# Side-chain preferences of a nanobody designed against a PqqD family protein

A lone phenylalanine is the only aromatic residue in the site studied here on a bacterial PqqD family protein. Around it lie aliphatic and charged residues on helices, a short strand and an acidic loop. The structures and binding outcomes described are computational estimates, and none has been measured.

Target sequence: MSKIYRNPDVMWREEDESREQANAALEKGENAEDIGTSLLFSDGMMVTLNVLGTEIWKMCDGREVDEIVAELLTQFDVEADVLKNDVAGFLEELAEKGFIHYEE

Starting nanobody sequence: QVQLQESGGGLVQPGGSLRLSCAASGSASRFNLMGWYRQAPGKQRELVAAIYSDGETDYADSVKGRFTISRDNAKNTVYLQMNSLKPEDTAVYYCTAAGMFYAEHYWGQGTQVTVSS

Co-folded model of the target and the binder:
Amino acid sequence: MSKIYRNPDVMWREEDESREQANAALEKGENAEDIGTSLLFSDGMMVTLNVLGTEIWKMCDGREVDEIVAELLTQFDVEADVLKNDVAGFLEELAEKGFIHYEE
Amino acid sequence: QVQLQESGGGLVQPGGSLRLSCAASGSASRFNLMGWYRQAPGKQRELVAAIYSDGETDYADSVKGRFTISRDNAKNTVYLQMNSLKPEDTAVYYCTAAGMFYAEHYWGQGTQVTVSS
């Protein structure tokens, strides 16, 4: 299976106050998907990720898709089959936008 | 670009029913959250109902037991079945969708629901 890497030219930062706000909402059972917790910038394109997207982005460190999914299942209460398809789609989008790449 | 298109609004008598639909177009993205907010004249926009990709739902207290939200993920479409309608349900109803991994949020143009004798 392909290993997933953040492209080295991507500028990014995680927002500490927003991360704290998102985590507090999740502990209360409230929605946090509107809260941007990281900002990615590359080649004039900028995207804002929520907490789940940020965690996946951070795990693009040479891991394979199945390893990312397994770690998310330890942190979030989500259905495994649904999560795997959604993560794969997200990674494809990040690759198309130039934020990550795959190596065999 | 992502566009949300509502349909199914209209005029109905108290105690009647309506079914709202909202289809998303122009996106390859999967949405975690799809839902409905409403705004009556002179009032703040308020949550009506939300549904997540795993089927979990949230409802405003004022509509519990009367409204049912559902979604068809294959069609990127969310529905709101509104039963036992009351005059206080009169509002513009807005469809909304939020990304699963992106902090992005989309809104429809709104559809008018009027409950009147």

Numbering runs sequentially along each chain, without an antibody scheme, and all mutations are in the binder.

Initially, the binder's CDR3 lies along the target's strand, making backbone hydrogen bonds to Thr48 and Asn50. Its Phe101 occupies a pocket formed by target Leu52, Gly53, Ile56, Asp86, Val87 and Phe90, while CDR1 and CDR2 add polar contacts. Each variant is made from, and compared with, the best design so far.

## 1. Ser53Met/Asp58Gly/Tyr102Asn

With Ser53Met/Asp58Gly/Tyr102Asn, predicted binding is reduced, and no reliable pose emerges. Binder Ser53 and Asp58 only graze the target, whereas Tyr102 packs against target Val47, Leu49 and Phe90 and hydrogen-bonds to Glu93. Losing that ring is the likeliest cause, although the mutations are not separated here.

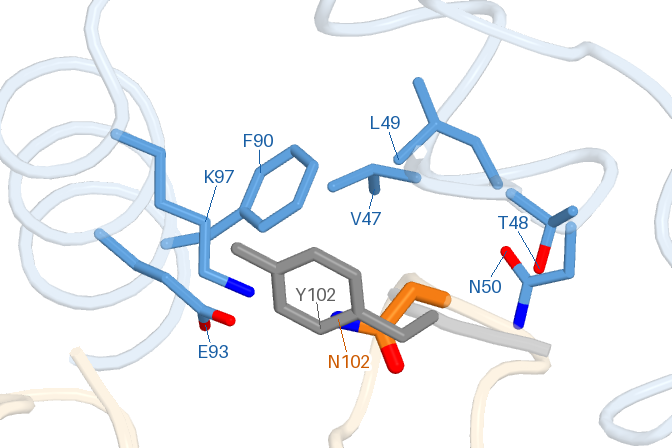
Tyr102Asn near target Val47, Leu49, Phe90 and Glu93, with the old side chain gray, the new one orange and target residues blue. Only one of the repeated predictions is pictured each time, with dashes for its possible hydrogen bonds; the text follows the consensus of the predictions, so the two can differ.

## 2. Tyr102Glu

Tyr102Glu also reduces predicted binding and leaves the pose uncertain. Glutamate probably cannot cover the hydrophobic patch as the ring does, and it would bring negative charge toward the target's Glu93.

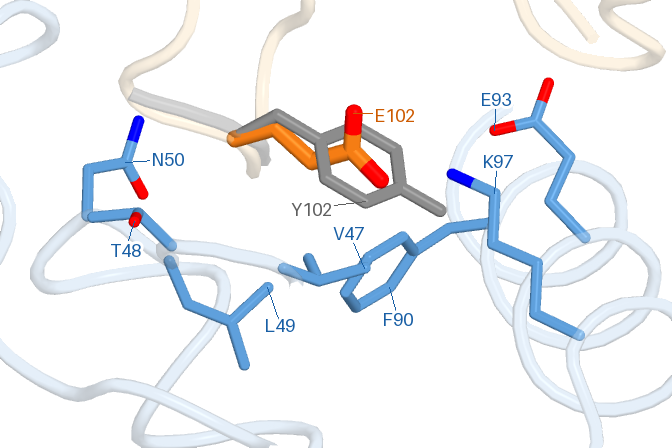
Tyr102Glu beside target Val47, Leu49, Phe90 and Glu93.

## 3. Ser53Asp

Predicted binding falls with Ser53Asp, again without a dependable pose. The serine merely brushes target Val82, so lost contacts explain little. An added carboxylate may be unwelcome near this acidic site.

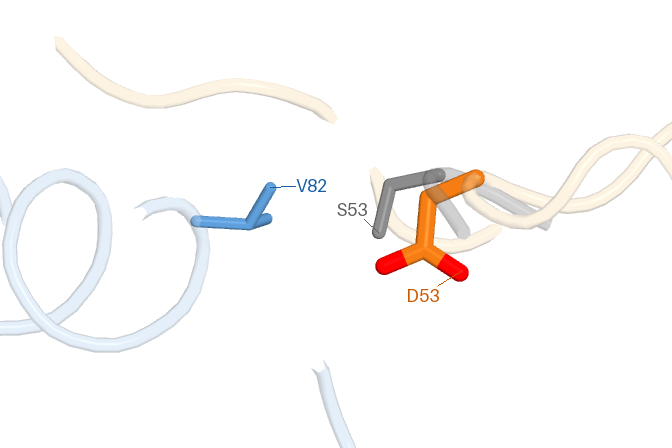
Ser53Asp near target Val82.

## 4. Tyr52Trp/Phe101Tyr

The pair Tyr52Trp/Phe101Tyr reduces predicted binding, and the complex cannot be modelled with confidence. Tryptophan removes the hydroxyl of binder Tyr52, a residue that hydrogen-bonds to target Asn31, while Tyr101 would bring a hydroxyl into a largely nonpolar pocket. Either could be responsible.

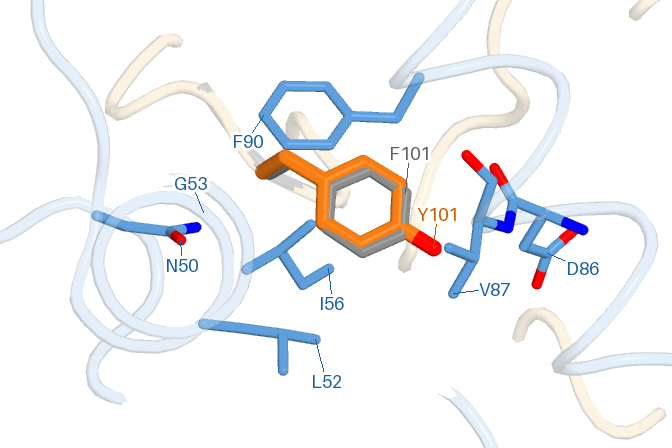
Phe101Tyr among target Leu52, Ile56, Val87 and Phe90.

## 5. Tyr52Arg

Tyr52Arg improves predicted binding and is carried forward. Arginine gives up the ring's packing on target Asn31 but retains a hydrogen bond to it and adds a salt bridge with target Glu33. A long, positive side chain appears well matched to the acidic loop.

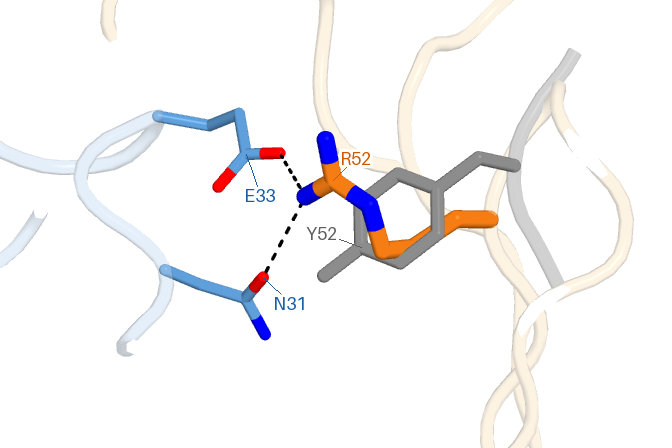
Tyr52Arg with target Asn31 and Glu33.

## 6. Phe101Asn

Predicted binding is greatly reduced by Phe101Asn, and no credible pose remains. Phenylalanine fills the target's pocket between Leu52, Ile56, Val87 and Phe90. A short, polar amide would presumably leave that surface poorly covered.

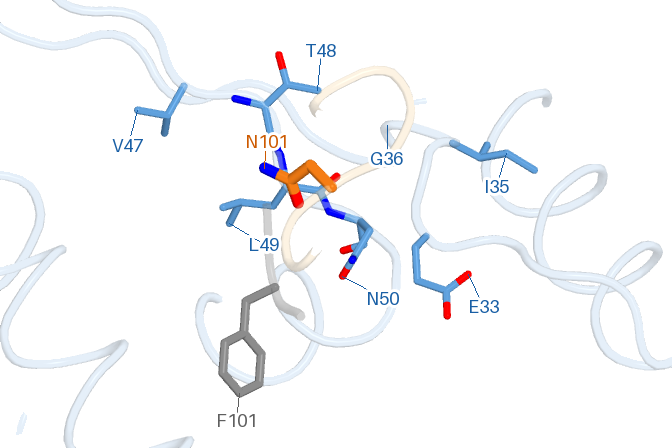
Phe101Asn, with the variant overlaid on the earlier design's pose, and target Glu33, Ile35, Gly36 and Val47 to Asn50.

## 7. Ser29Arg/Leu33Pro/Ala103Gly

Ser29Arg/Leu33Pro/Ala103Gly leaves predicted binding essentially unchanged and is not retained. Binder Arg29 approaches the like charge of target Lys97, and packing at binder position 33 shifts from target Asn31 to Glu33. Gly103 keeps the backbone bond to target Thr48 but loses alanine's packing. Elsewhere, binder Asn32 loses its hydrogen bond, while Arg30 and Gly99 gain contacts, so the effects may cancel.

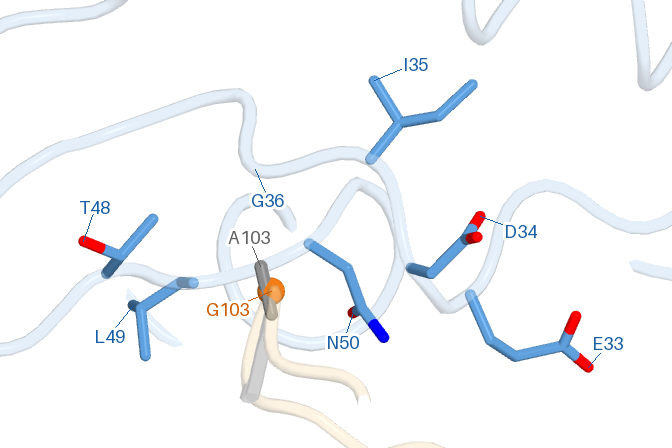
Ala103Gly beside target Thr48, Leu49 and Asn50.

## 8. Asn32Ser

Asn32Ser improves predicted binding, giving a new best design so far. Like asparagine, serine packs on and hydrogen-bonds to target Glu33. The differences lie elsewhere: binder Arg30 packs on target Asp86, and the Gly99 backbone bonds to target Asn50. The smaller residue may let neighboring loops settle closer.

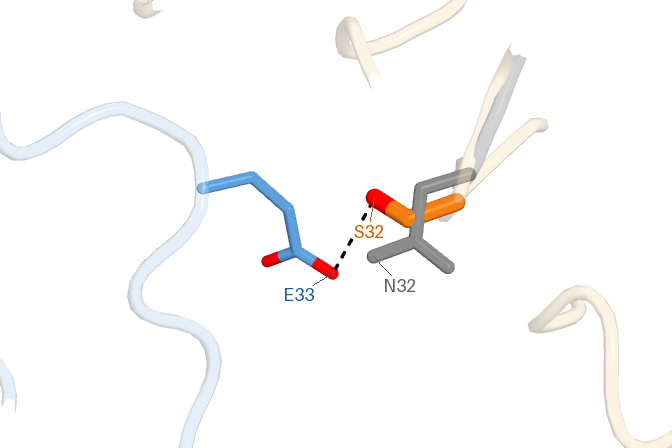
Asn32Ser next to target Glu33.

## 9. His105Tyr

Predicted binding stays about the same with His105Tyr, which is set aside. Both rings rest against target Asp34, and histidine's hydrogen bond to it disappears at little apparent cost.

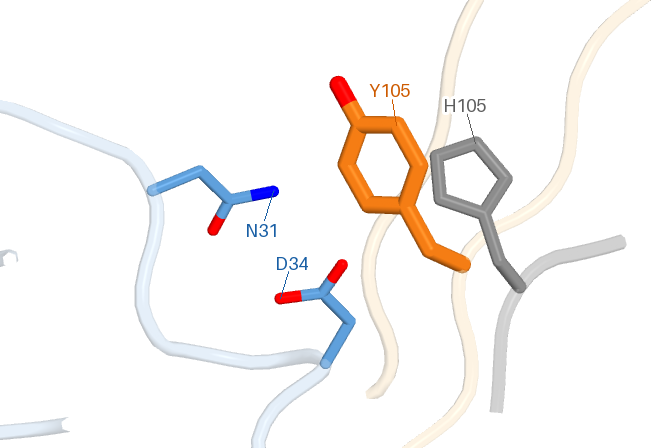
His105Tyr near target Asn31 and Asp34.

## 10. Met100Lys

Met100Lys makes no clear difference to predicted binding and is not adopted. Lysine preserves the backbone bond to target Asn50 and the packing on Asp86, with which it now forms a salt bridge. However, binder Arg30 loses its own bridge and packing there, so one cation seems simply to replace another.

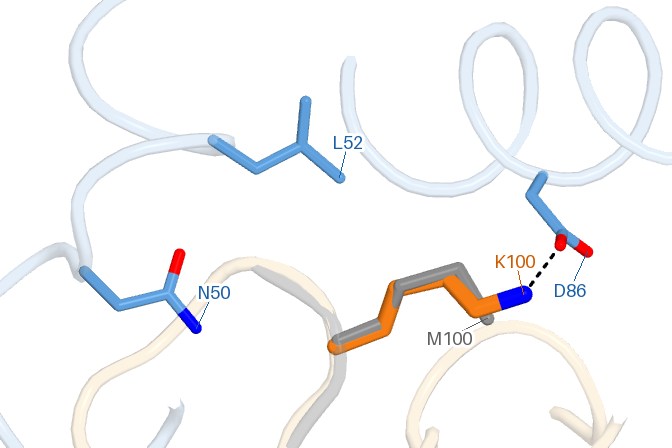
Met100Lys with target Asn50, Leu52 and Asp86.

## 11. Ser27Gln/Ala103Met

Under Ser27Gln/Ala103Met, predicted binding is reduced. Gln27 reaches target Glu93, neighboring CDR1 residues gain contacts, and Met103 spreads over target Asp34, Ile35 and Gly36. Yet position 103 stops packing on target Asn50, binder Gly99 loses its bond to that residue, and Ser32 loses packing on target Glu33. The added bulk may disturb CDR3, but neither mutation is tested alone.

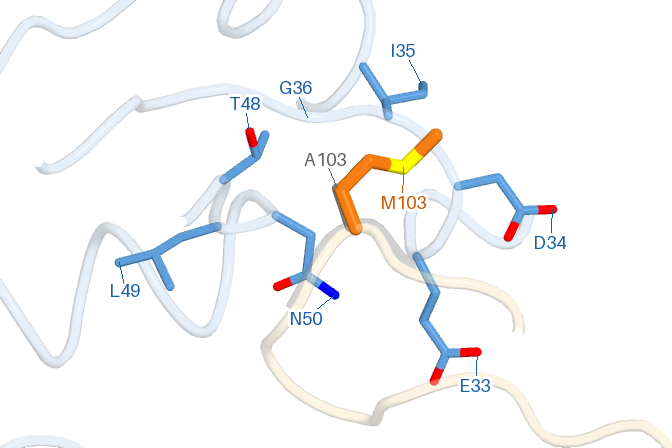
Ala103Met beside target Asp34, Ile35, Gly36 and Thr48.

## 12. Ala98Leu

Ala98Leu improves predicted binding and is kept. Alanine scarcely reaches target Glu33 and Asp34, whereas leucine packs against both, and binder Ser29 gains a hydrogen bond to target Glu93. Binder Ser32, Arg52 and Gly99 each lose a hydrogen bond, which suggests that filling this gap outweighs them.

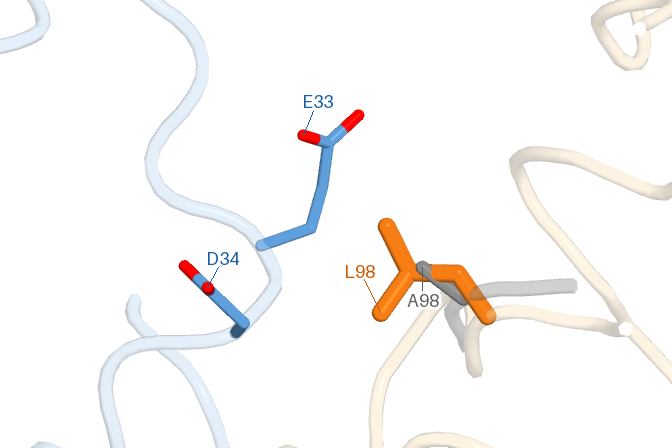
Ala98Leu against target Glu33 and Asp34.

## 13. Gly99Ile

Predicted binding declines with Gly99Ile. Glycine lies lightly against target Glu33 and Asn50, while isoleucine only skims Glu93. Despite gains at binder Ser27 and Phe101, Met100 loses its backbone bond to target Asn50, and Arg30 and Ser32 lose packing. A branched side chain probably distorts the loop.

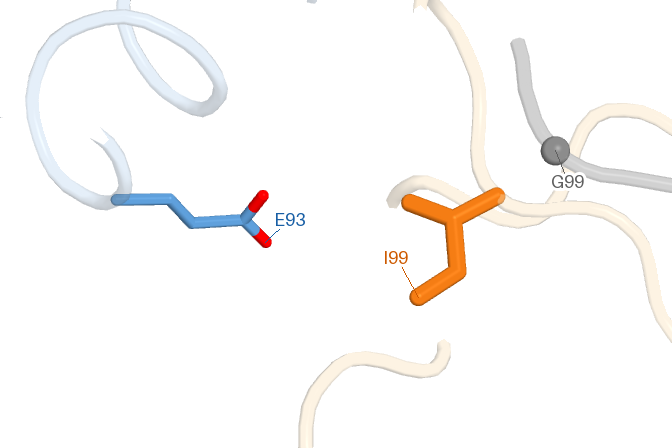
Gly99Ile near target Glu93.

## 14. Asp58Glu/Met100Lys/His105Tyr

Together, Asp58Glu/Met100Lys/His105Tyr improve predicted binding, and all are carried forward. Position 58 has no steady contact before or after. Lys100 forms a salt bridge with target Asp86, this time without displacing Arg30, and Tyr105 packs on target Asp34, which histidine by now only grazes. Binder Arg52 re-engages target Asn31, and Ala103 meets Asp34. Met100Lys and His105Tyr were each neutral earlier, so the gain may depend on their combination, on Glu58 or on the newly present Leu98.

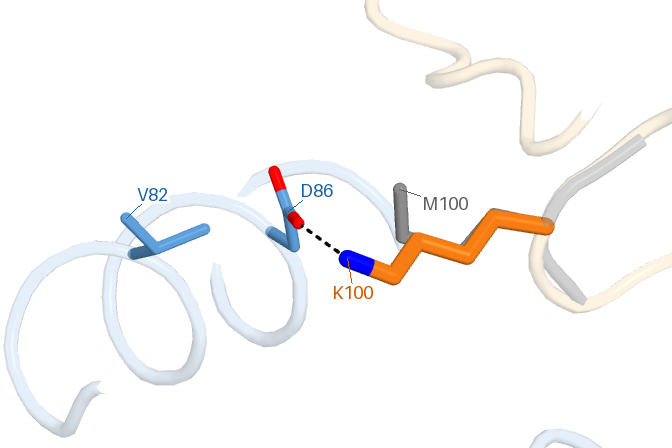
Met100Lys with target Val82 and Asp86.

## 15. Phe101Leu

Phe101Leu reduces predicted binding. Leucine keeps the backbone bond to target Asn50 and much of the pocket packing, but no longer reaches Asp86 or Val87. Binder Arg30 also loses packing on Asp86, although Ser32 regains its hydrogen bond. Hydrophobicity alone seems insufficient without reach.

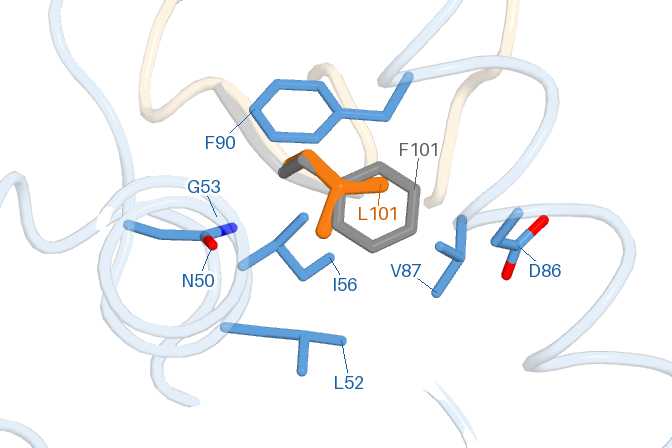
Phe101Leu among target Leu52, Ile56, Asp86, Val87 and Phe90.

## 16. Arg30Gly/Phe101Met

With Arg30Gly/Phe101Met, predicted binding is improved, and both mutations are retained. Gly30 gives up arginine's contacts with target Asp86, leaving Lys100 as its salt-bridge partner. Met101 misses target Val87 but, unlike leucine, still packs on Asp86, and binder Tyr102 gains packing on target Glu93 and Lys97. Methionine's flexible length may suit the pocket, or removing arginine may relieve crowding; their contributions cannot be separated.

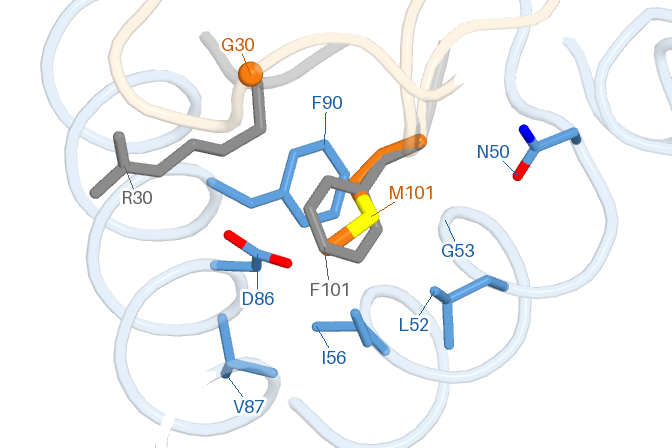
Phe101Met and Arg30Gly with target Leu52, Ile56, Asp86 and Phe90.

## 17. Tyr102Asn

On its own, Tyr102Asn reduces predicted binding. Tyrosine spans target Val47, Leu49, Phe90, Glu93 and Lys97, whereas asparagine makes only glancing contacts and loses the hydrogen bond to Glu93. Binder Ala103 also stops packing on target Asn50. As with glutamate, a polar replacement apparently cannot stand in for the ring.

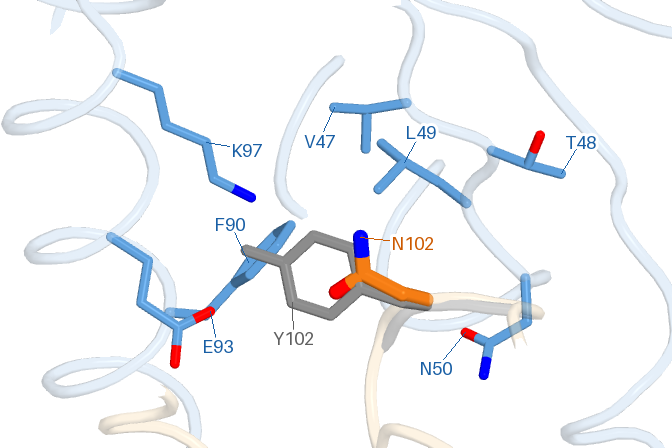
Tyr102Asn beside target Val47, Leu49, Phe90, Glu93 and Lys97.

## What the predictions favor

The best design overall is variant 16, which carries Arg30Gly/Asn32Ser/Tyr52Arg/Asp58Glu/Ala98Leu/Met100Lys/Phe101Met/His105Tyr. Its interface is confidently modelled, and its predicted binding is greatly improved over the start.

Final nanobody sequence: QVQLQESGGGLVQPGGSLRLSCAASGSASGFSLMGWYRQAPGKQRELVAAIRSDGETEYADSVKGRFTISRDNAKNTVYLQMNSLKPEDTAVYYCTALGKMYAEYYWGQGTQVTVSS

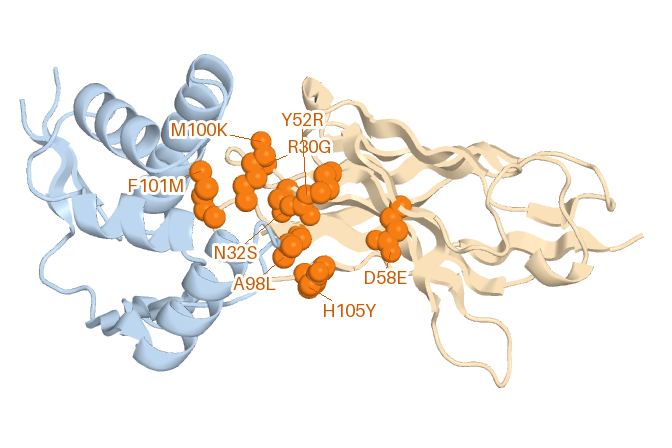
The final complex, with the target pale blue, the binder pale orange and side chains that differ from the start as orange spheres.

The predictions favor a CDR3 whose backbone bonds to the target's Thr48 and Asn50 and which places two side chains against its Phe90. Binder position 101 calls for a nonpolar residue with reach, either phenylalanine or, alongside Gly30, methionine. Position 102 favors tyrosine, which combines hydrophobic packing with a hydrogen bond to target Glu93.

Around this core, the target's acidic loop is best met by arginine at binder position 52, leucine at 98 and serine at 32. Lysine at 100 pairs with target Asp86, and tyrosine at 105 packs on Asp34, though their benefit appears only in combination with other changes. Binder Ala28 and Ser29 add hydrogen bonds to target Glu93.

The predictions argue against asparagine or leucine at binder position 101, asparagine or glutamate at 102, aspartate at 53 and a bulky replacement for Gly99. Position 103 is probably best kept small, although that evidence comes only from combined mutations.